# Designing a Nanobody Against a Bacterial Antibiotic Biosynthesis Monooxygenase

The target is an antibiotic biosynthesis monooxygenase from bacteria; the sequence shown may be one domain of it.

Target sequence: MFCMIAVIFSSTRTPEDDAGYAAMAERMDDLARAQDGFVAVESVRDPATRRGITVSYWRDEASARAWRQVAEHLQAQTQGRERWYSEYSVTVAEVSRTHRFP

Starting nanobody, numbered like the target straight along the chain: QVQLQESGGGLVQAGGSLRLSCAASGRTFIIYSIGWFRQAPGKEREFVAAIILRYGITKYVDSVKGRFTISRDNSKNTVYLEMNSLKPEDTAVYYCGASLDKRGALDDESSYDYWGQGTQVTVSS

Here is the predicted structure of the unmutated complex.
């Protein structure tokens, strides 16, 4: 039995290169959607605090792990990790249940 | 607001090649992705390949990897599916779909808002 996996990326943006960051974020979103096992993604960033949270959902641990490796490789190529974020964290969680309203 | 027309289907011998086209018209600038699906008699429609138009990012079902190539022209109004090394199991009606929504999975037919009428591909042994 496979449990759906949530990958939670929390970060604070530096003031550097908002346009470059936006382009990279857009590309990362497109790449995630093309990955095997992708289920859904939600993302918000507060312009005042520059805090952002992205939650992506994956069919299983293997697909979530594969995505993280792709994402880490691409970010290393652009060196964006050190330039764009003052801090970040990645949390990987098993989804036990979901409730939606309506 | 968007219309899709497939073309390029036909009869071909196993091992042969075909190139399908999906021509979009209408308000084409709102299209996020184009996907190809196929349906054989008595089977459900299945995903074949898709392309996200703005960056050319692609996805393929495993059974066609290395044989099929999805691409777009410079205008992004026509998407092609180049099918090589065709097998009898590739026989189906091929449909293209257009998705306006960035939230759904590329291989989920429910993500697509507009559909063409289909083009028949028949691969003889």
């Amino acid at each position: 039995m496979f449990c759906m996996i949530a990958v939670i990326f929390s970060s604070t943006r530096t003031p550097e290169d908002d346009a470059g960051y936006a382009a990279m974020a857009e590309r990362m979103d497109d790449l995630a959607r093309a990955q095997d096992g992708f289920v859904a993604v939600e993302s918000v960033r507060d312009p005042a605090t520059r805090r952002g949270i992205t939650v992506s959902y994956w069919r299983d641990e293997a697909s979530a792990r594969a995505w993280r490796q792709v994402a880490e490789h691409l970010q290393a190529q652009t060196q964006g990790r050190e330039r764009w974020y003052s801090e970040y964290s990645v949390t990987v969680a098993e989804v036990s249940r979901t409730h939606r309203f309506p | 607001q968007v219309q899709l027309q497939e073309s390029g289907g036909g009869l071909v011998q196993a091992g042969g090649s075909l190139r399908l086209s999906c021509a979009a018209s209408g308000r084409t600038f709102i299209i996020y992705s184009i996907g190809w699906f196929r349906q054989a008699p008595g089977k459900e429609r299945e995903f074949v390949a898709a392309i996200i138009l703005r960056y050319g990012i692609t996805k393929y079902v495993d059974s066609v990897k290395g044989r099929f190539t999805i691409s777009r022209d410079n205008s992004k109004n026509t998407v092609y599916l180049e099918m090589n090394s065709l097998k009898p199991e590739d026989t189906a009606v091929y449909y293209c779909g257009a998705s306006l929504d960035k939230r759904g999975a590329l291989d989920d037919e429910s993500s697509y808002d507009y559909w063409g009428q289909g083009t028949q591909v028949t691969v003889s042994s």

Every structure and every effect on binding described here is computed by a structure prediction model; none has been measured in a laboratory.

## 1. L106Y

Problem: L106 is in CDR3 of the nanobody, where its greasy side chain rests against R33 and A34 of the target. What happens if a tyrosine, larger and carrying a hydroxyl, takes its place?

Solution: The candidate is less likely to bind, by the model, so the starting design remains the reference. The model no longer settles on a reliable placement for the complex, and no new contacts can be read for Y106. A likely reason is that the bulkier, more polar side chain suits the space beside A34 less well than leucine does.

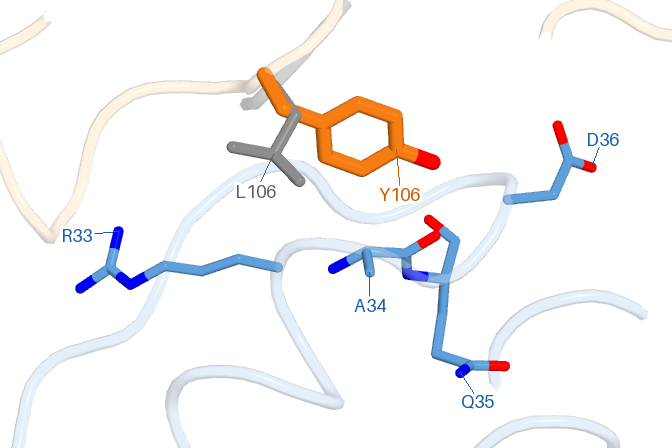
Close-up of L106Y laid onto the earlier design's pose, with the old side chain gray, the new one orange, and target residues R33, A34, Q35 and D36 blue. These views use one predicted model apiece and draw its polar contacts as dashes; only those that persist from model to model count as bonds in the text.

## 2. Y55L

Problem: Y55, in CDR2, hydrogen-bonds to the target's E26 and lies against E26 and R27. Leucine is also bulky, but it has neither an aromatic ring nor a hydroxyl. Can it do the same work?

Solution: Predicted affinity decreases, and the reference stays as it is. The predicted complex loses its definition, so L55 has no dependable contacts to describe. Leucine cannot make the hydrogen bond to E26 and offers no flat ring to lay beside these charged residues, which probably explains the loss.

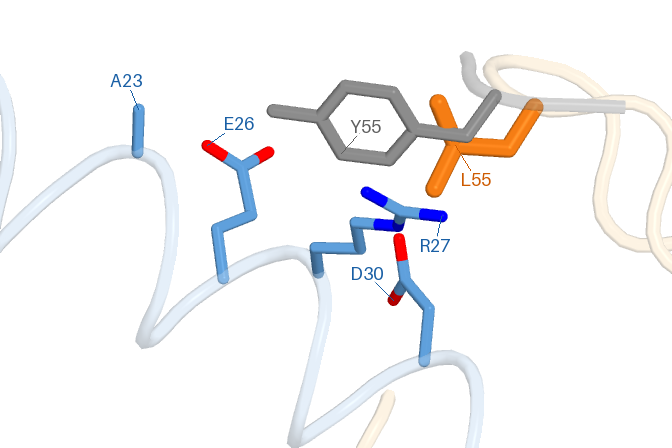
Close-up of Y55L, with target residues A23, E26, R27 and D30.

## 3. R54Y

Problem: R54 is a CDR2 residue facing an acidic patch. It lies against the target's E26 and forms salt bridges with both E26 and D30. Would a tyrosine, aromatic but uncharged, serve here?

Solution: This replacement is predicted to be damaging, and the reference is unchanged. The model cannot place the complex with confidence, so what Y54 touches is unknown. The simplest inference concerns charge: tyrosine cannot form a salt bridge with either acid.

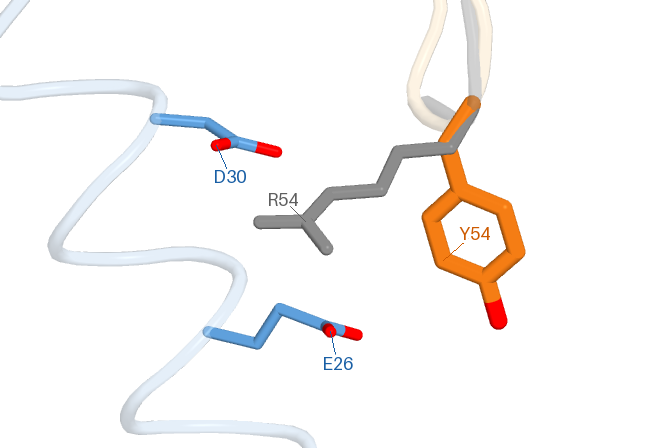
Close-up of R54Y laid onto the earlier design's pose, with target residues E26 and D30.

## 4. R54F

Problem: The same arginine, with the same salt bridges to target residues E26 and D30, is now exchanged for phenylalanine. This side chain is aromatic like tyrosine but has no hydroxyl. How does it fare?

Solution: By the model, the F54 candidate is less likely to bind than the reference, which is kept. Again no trustworthy arrangement emerges from which to read contacts. As with tyrosine, the positive charge is gone, and a purely greasy ring probably has little to offer two acidic neighbors.

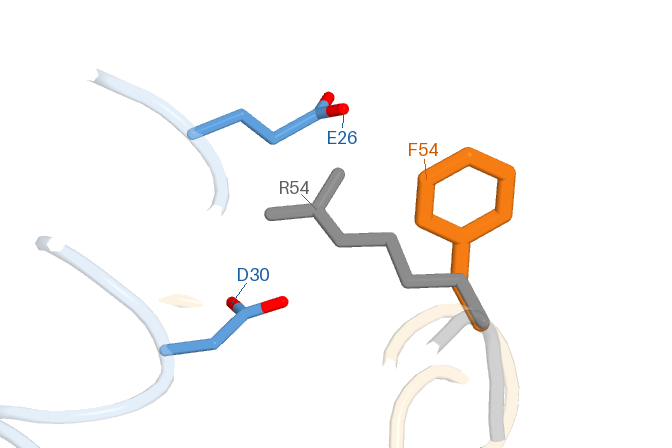
Close-up of R54F laid onto the earlier design's pose, with target residues E26 and D30.

## 5. L106M

Problem: Back in CDR3, L106 still rests against the target's R33 and A34. Methionine is a much closer relative of leucine than tyrosine is: greasy and similar in size, but unbranched and more flexible. Is greasiness enough at this position?

Solution: Predicted affinity decreases here too, and L106 stays in the reference. The model gives no reliable position for M106. Since methionine keeps the greasy character, shape may matter as well, with the compact, branched leucine perhaps fitting better than a longer, floppier chain.

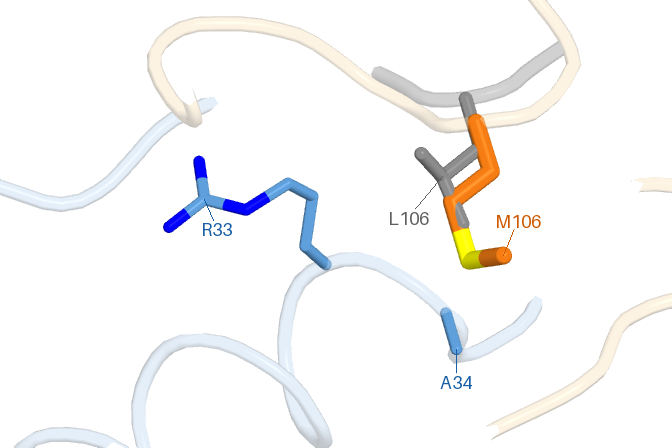
Close-up of L106M, with target residues R33 and A34.

## 6. R103K

Problem: R103, in CDR3, only grazes the target's R33 and F38. Lysine keeps the positive charge on a slimmer side chain. Does so conservative a replacement matter where contact is this light?

Solution: It is predicted to be advantageous, and the design with K103 becomes the new reference. K103 still makes only glancing contact, now with the target's R33, V39, A40 and V41. Those light touches do not explain the gain. One possibility is that lysine's smaller head group is easier to accommodate near R33, which has the same charge.

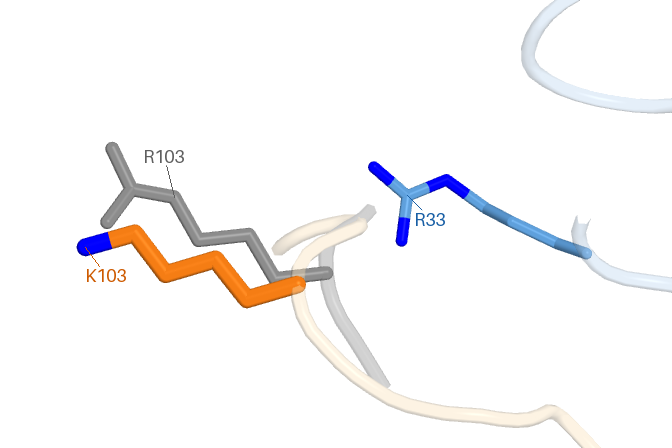
Close-up of R103K, with target residue R33.

## 7. I52K

Problem: I52 sits in CDR2 with its greasy side chain against the target's D30. A lysine there would bring a positive charge close to an acid. Is that a good trade?

Solution: The model says no, and by a wide margin: predicted affinity falls sharply, and the reference keeps I52. The complex has no settled geometry in the prediction, so any pairing between K52 and D30 cannot be confirmed. Opposite charge alone evidently does not rescue the candidate. Perhaps this spot is too closed in for a long, charged side chain.

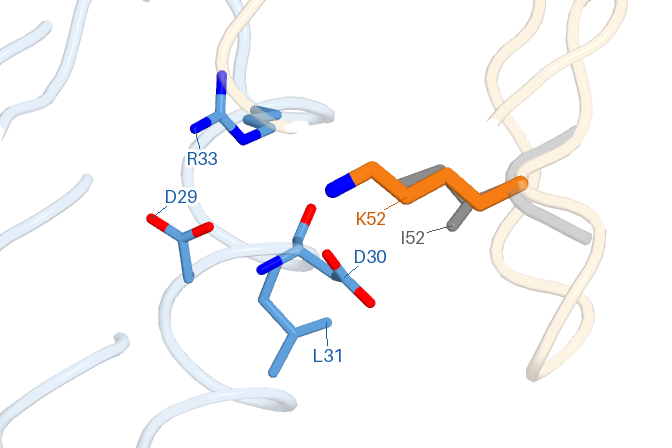
Close-up of I52K laid onto the earlier design's pose, with target residues D29, D30, L31 and R33.

## 8. G104A

Problem: G104, in CDR3, has no side chain and only skims the target's R33 and F38. Alanine adds a single methyl group and makes the backbone a little less flexible. Does the loop accept it?

Solution: The replacement is predicted to be tolerated, with binding about level with the reference, which is not changed. The backbone of A104 now hydrogen-bonds to the target's R33, as does the backbone of the binder's D101, and the binder's S33 hydrogen-bonds to that arginine too. In exchange, the binder's Y32 no longer rests against the target's D30. The new bonds look favorable, yet the model reports no net benefit, and the contacts do not say why.

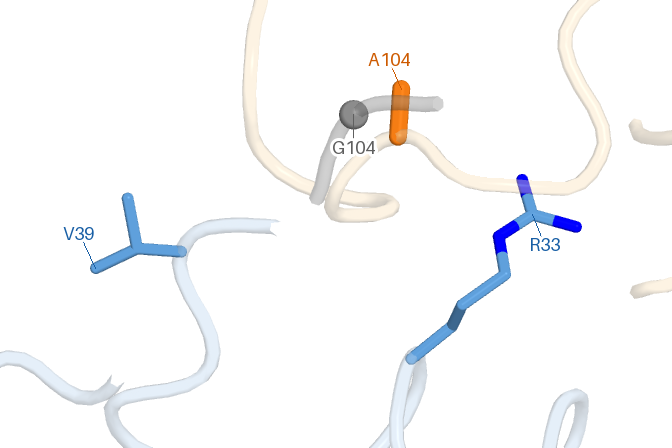
Close-up of G104A, with target residues R33 and V39.

## 9. Y55K

Problem: In the current reference, Y55 hydrogen-bonds to the target's E26 and lies against E26 and D30. With two acids so near, could a lysine replace the tyrosine?

Solution: This candidate is less likely to bind, by the model, and Y55 is retained. No dependable contacts are available for K55. Lysine has a charge that should suit the acids but no aromatic ring, so the ring's broad surface may be what the position misses.

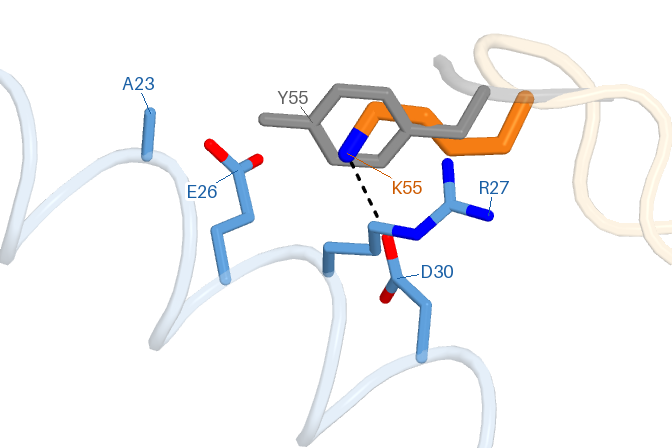
Close-up of Y55K, with target residues A23, E26, R27 and D30.

## 10. I57A

Problem: I57 is a CDR2 residue whose greasy side chain rests against the target's D30 and L31. Alanine cuts most of that side chain away. What does the interface do with less?

Solution: Predicted affinity increases, and the design with A57 becomes the reference. The small A57 still meets D30 but no longer L31. Elsewhere, the binder's Y32 gives up its packing against the target's D30 and R33, L106 loses its contact with R33, and K102 comes close to R33, which carries the same charge. Counted this way, the interface seems to get poorer, so the contacts do not explain the gain. Relief from a tight fit around the larger isoleucine is one possible reason.

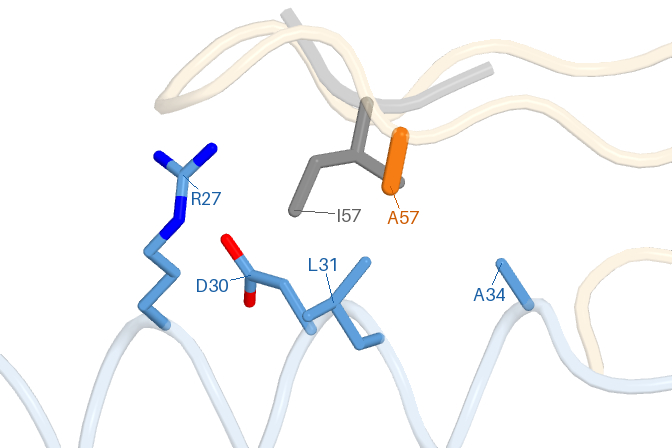
Close-up of I57A, with target residues R27, D30, L31 and A34.

## 11. Y32R and Y55N

Problem: Two replacements arrive together. Y32, in CDR1, hydrogen-bonds to the target's D30 and becomes arginine. Y55, in CDR2, hydrogen-bonds to E26 and lies against E26 and R27 of the target, and becomes asparagine. Can the interface absorb both?

Solution: The pair is predicted to be strongly damaging, and the reference stands. The model finds no convincing arrangement, so neither new residue has contacts to report. Both tyrosine rings disappear at once, which may well hurt, but this candidate cannot show how much each replacement contributes.

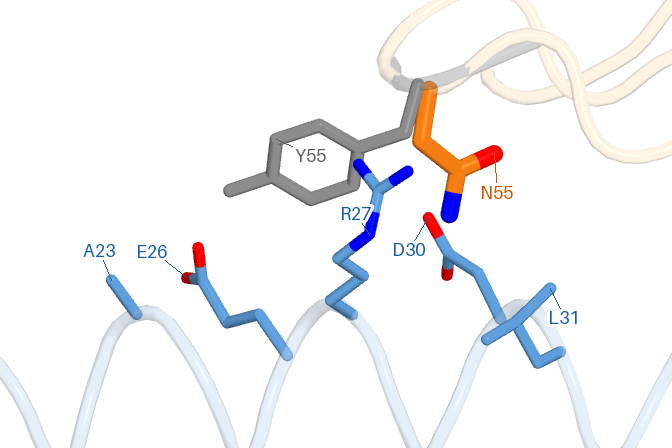
Close-up of Y55N laid onto the earlier design's pose, with target residues A23, E26, R27, D30 and L31.

## 12. K102R

Problem: K102, in CDR3, is busy. It forms a salt bridge with the target's D29, its backbone hydrogen-bonds to R33, and its side chain lies against that same arginine despite their like charges. Arginine would keep the positive charge but add bulk. Is it an equal substitute?

Solution: Far from it, by the model: predicted affinity drops steeply and K102 stays in the reference. R102 has no well-defined place in the prediction. As the charge is unchanged, size is the likelier culprit, with the broader arginine head group perhaps crowding the target's R33.

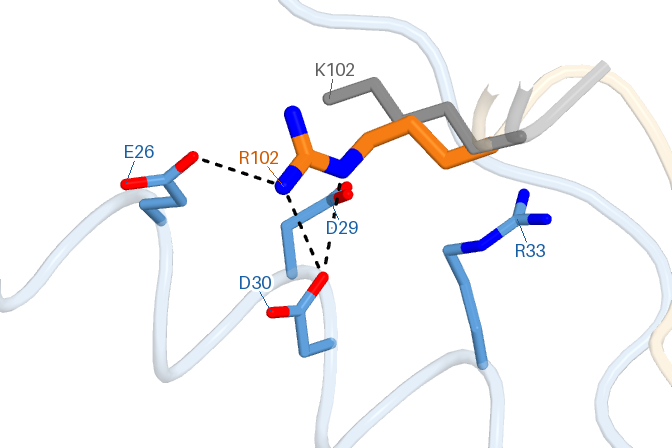
Close-up of K102R, with target residues E26, D29, D30 and R33.

## 13. R54K and T58A

Problem: Two CDR2 residues change together. R54, which lies against the target's E26 and forms salt bridges with E26 and D30, becomes lysine. T58, which only brushes A34 of the target, becomes alanine. Is the pair an improvement?

Solution: It is predicted to be advantageous, and the design with both replacements becomes the reference. K54 still lies against E26 and keeps that salt bridge, but loses the one to D30. A58 touches A34 as lightly as threonine did. Keeping a positive charge beside E26 probably helps K54 to be accepted, though the gain itself cannot be assigned to either replacement.

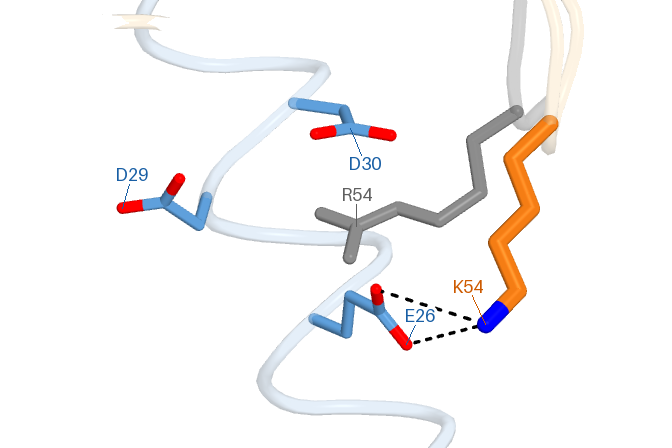
Close-up of R54K, with target residues E26, D29 and D30.

## 14. Y32D and I52V

Problem: Y32, hydrogen-bonded to the target's D30, becomes aspartate, while I52, resting against the same D30, becomes the slightly smaller valine. What does the model make of this combination?

Solution: The candidate is less likely to bind, by the model, so the reference is kept. D32 gains a salt bridge with the target's R33 but sits near D30, an acid like itself. V52 still rests against D30. Around them, the backbones of the binder's D101 and G104 now hydrogen-bond to R33, and K103 reaches V41. However, K102 loses its salt bridge with D29 and its packing against R33. Repulsion between D32 and D30 is a plausible cost, but the two replacements are not separated.

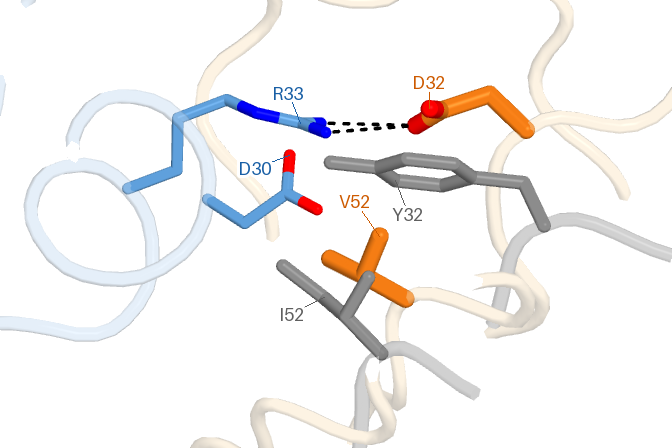
Close-up of Y32D and I52V, with target residues D30 and R33.

## 15. Y55V

Problem: Y55 hydrogen-bonds to the target's E26 and covers part of E26 and R27. Valine is small, greasy and branched. Could a compact side chain suit this position?

Solution: Predicted affinity falls by a large margin, and Y55 remains in the reference. The prediction offers no firm geometry for V55. Valine has neither the ring nor the hydroxyl of tyrosine and covers much less surface, which is probably too little here.

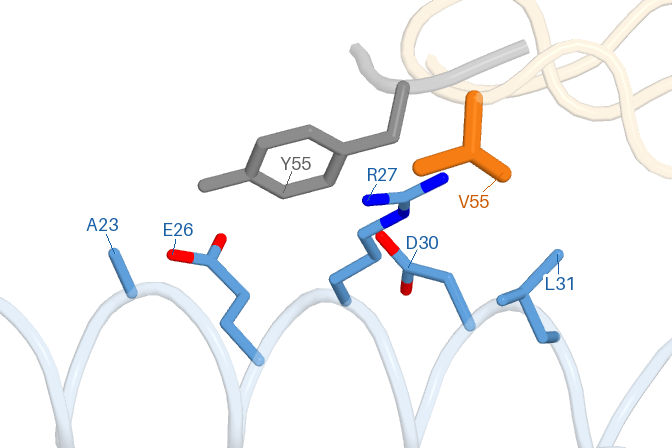
Close-up of Y55V, with target residues A23, E26, R27, D30 and L31.

## 16. Y55L, on the current reference

Problem: Leucine returns at position 55, where the tyrosine still hydrogen-bonds to the target's E26 and lies against E26 and R27. The surroundings now include K54, A57, A58 and K103. Do they alter the verdict?

Solution: They do not help: the replacement is predicted to be severely damaging, and the reference is unchanged. Once more, the model cannot position the complex reliably. The likely reason is the same as before, since leucine supplies bulk but no ring and no hydrogen bond to E26.

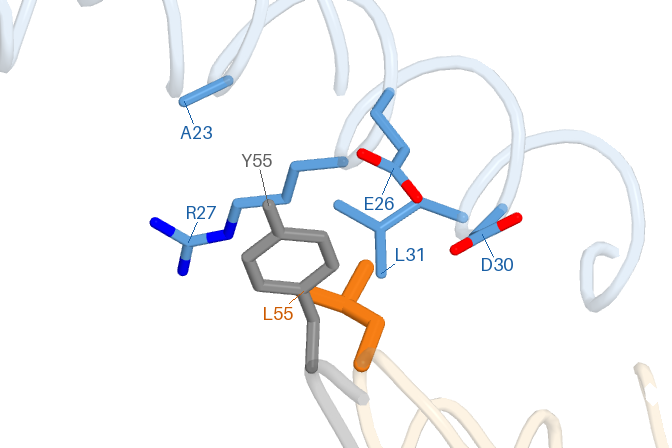
Close-up of Y55L on the later reference, with target residues A23, E26, R27, D30 and L31.

## 17. Y32D and K59R

Problem: Y32, hydrogen-bonded to the target's D30, becomes aspartate again, this time alongside K59R in CDR2. K59 rests against the target's A34, and its side chain hydrogen-bonds to the backbone of Q35. Do the two replacements work together?

Solution: Predicted affinity falls sharply, and neither is carried forward. The nanobody shifts on the target. D32 forms a salt bridge with the target's R33, while the binder's R59 forms one with D36 and lies against A34 and D36, but also comes near the target's own R59, a like charge. I52 and L106 now rest against R33, and K103 against V41. Lost are A57's contact with L31 and K102's salt bridge with D29. That last loss may be costly, but the shift blurs cause and effect, and neither replacement can be blamed alone.

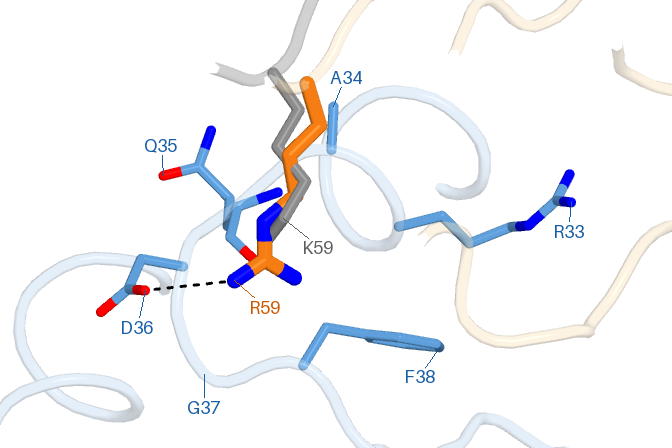
Close-up of K59R, with target residues R33, A34, Q35, D36, G37 and F38.

## 18. Y32F

Problem: Phenylalanine keeps the ring of Y32 and removes only the hydroxyl, and with it the hydrogen bond to the target's D30. How much is that bond worth?

Solution: Very little, it seems: the model rates the candidate about equal to the reference, which stays in place. F32 merely skims D30, and the binder's Y55 also loses its hydrogen bond to E26. The replacement is predicted to be tolerated, which suggests that neither hydrogen bond is indispensable in the model's view.

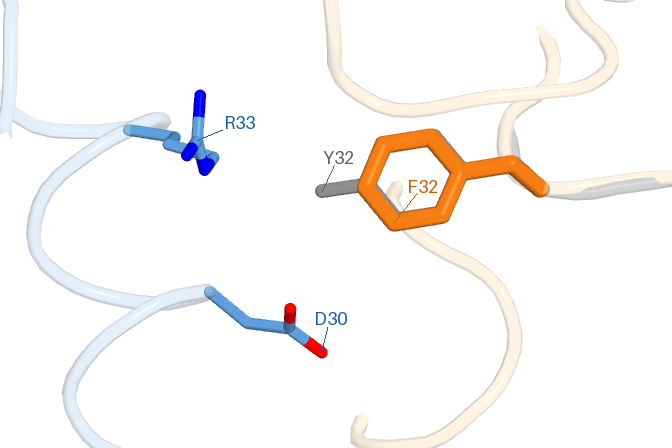
Close-up of Y32F, with target residues D30 and R33.

## 19. A105W

Problem: A105, in CDR3, has no steady contact with the target. Tryptophan would put a large aromatic side chain there. Does it find something to hold?

Solution: Predicted affinity increases, and the design with W105 becomes the reference. W105 rests against the target's F38, and its side chain hydrogen-bonds to the backbone of V39. The likely reason is that an aromatic, greasy surface now meets another one where the small alanine left the space unused.

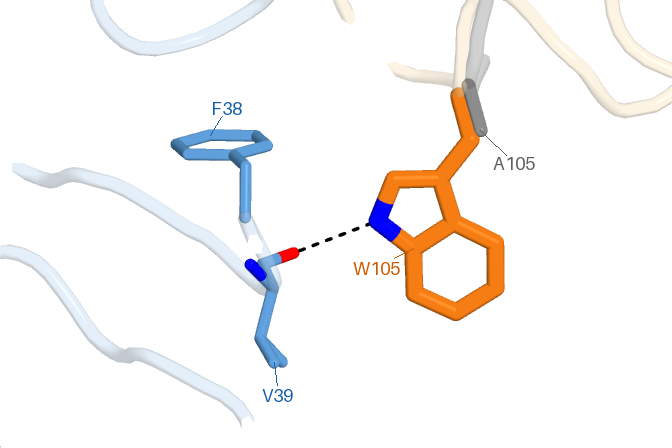
Close-up of A105W, with target residues F38 and V39.

## The overall best design

The last reference is the overall best. It carries R54K, I57A, T58A, R103K and A105W, and is far more likely to bind than the starting design, by the model.

Final nanobody: QVQLQESGGGLVQAGGSLRLSCAASGRTFIIYSIGWFRQAPGKEREFVAAIILKYGAAKYVDSVKGRFTISRDNSKNTVYLEMNSLKPEDTAVYYCGASLDKKGWLDDESSYDYWGQGTQVTVSS

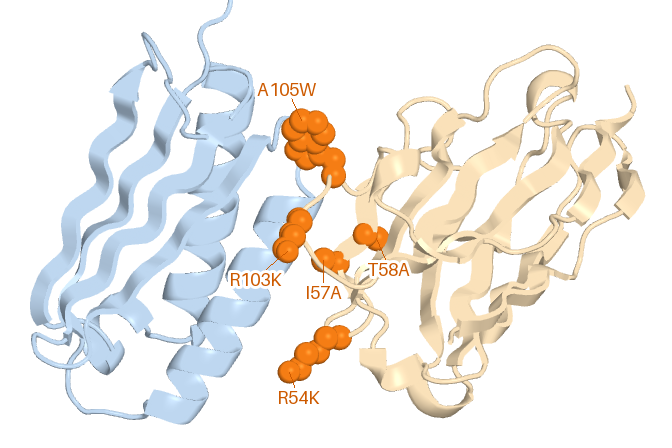
The whole final complex, with the target pale blue, the binder pale orange, and the side chains that differ from the start shown as orange spheres.

## What this target wants from a binder

The predictions favor a nanobody that meets the helix residues from E26 to A34 mainly with CDR2 and CDR3, then reaches F38 and V39 with the tip of CDR3.

At position 55, they favor tyrosine, lying against the target's E26 and R27. Leucine, lysine and valine all fare worse, as does asparagine when paired with Y32R. The aromatic ring is the likeliest asset, because losing the hydrogen bond to E26 in the Y32F candidate costs little. At position 54, a positive charge beside E26 looks important: lysine is accepted, at least together with T58A, while tyrosine and phenylalanine are not.

Position 52 favors a greasy side chain against D30. Lysine is strongly disfavored, and valine is tested only alongside Y32D. Position 57 favors small alanine over isoleucine. At position 102, lysine is much preferred to arginine, even though both could pair with D29, so similar charge does not guarantee a similar result. Position 106 favors leucine over both tyrosine and methionine.

Position 105 rewards a large aromatic side chain that can reach F38 and V39. Position 103 favors lysine over arginine, for reasons the contacts leave open. Position 32 accepts phenylalanine as readily as tyrosine. Aspartate there appears only in losing pairs, so caution is reasonable but its own effect is unproven, and the same holds for arginine at positions 32 and 59.

Overall, the predictions favor keeping positive charge near E26 and D29, filling open space beside F38, and avoiding bulk or charge where a compact, greasy side chain already fits.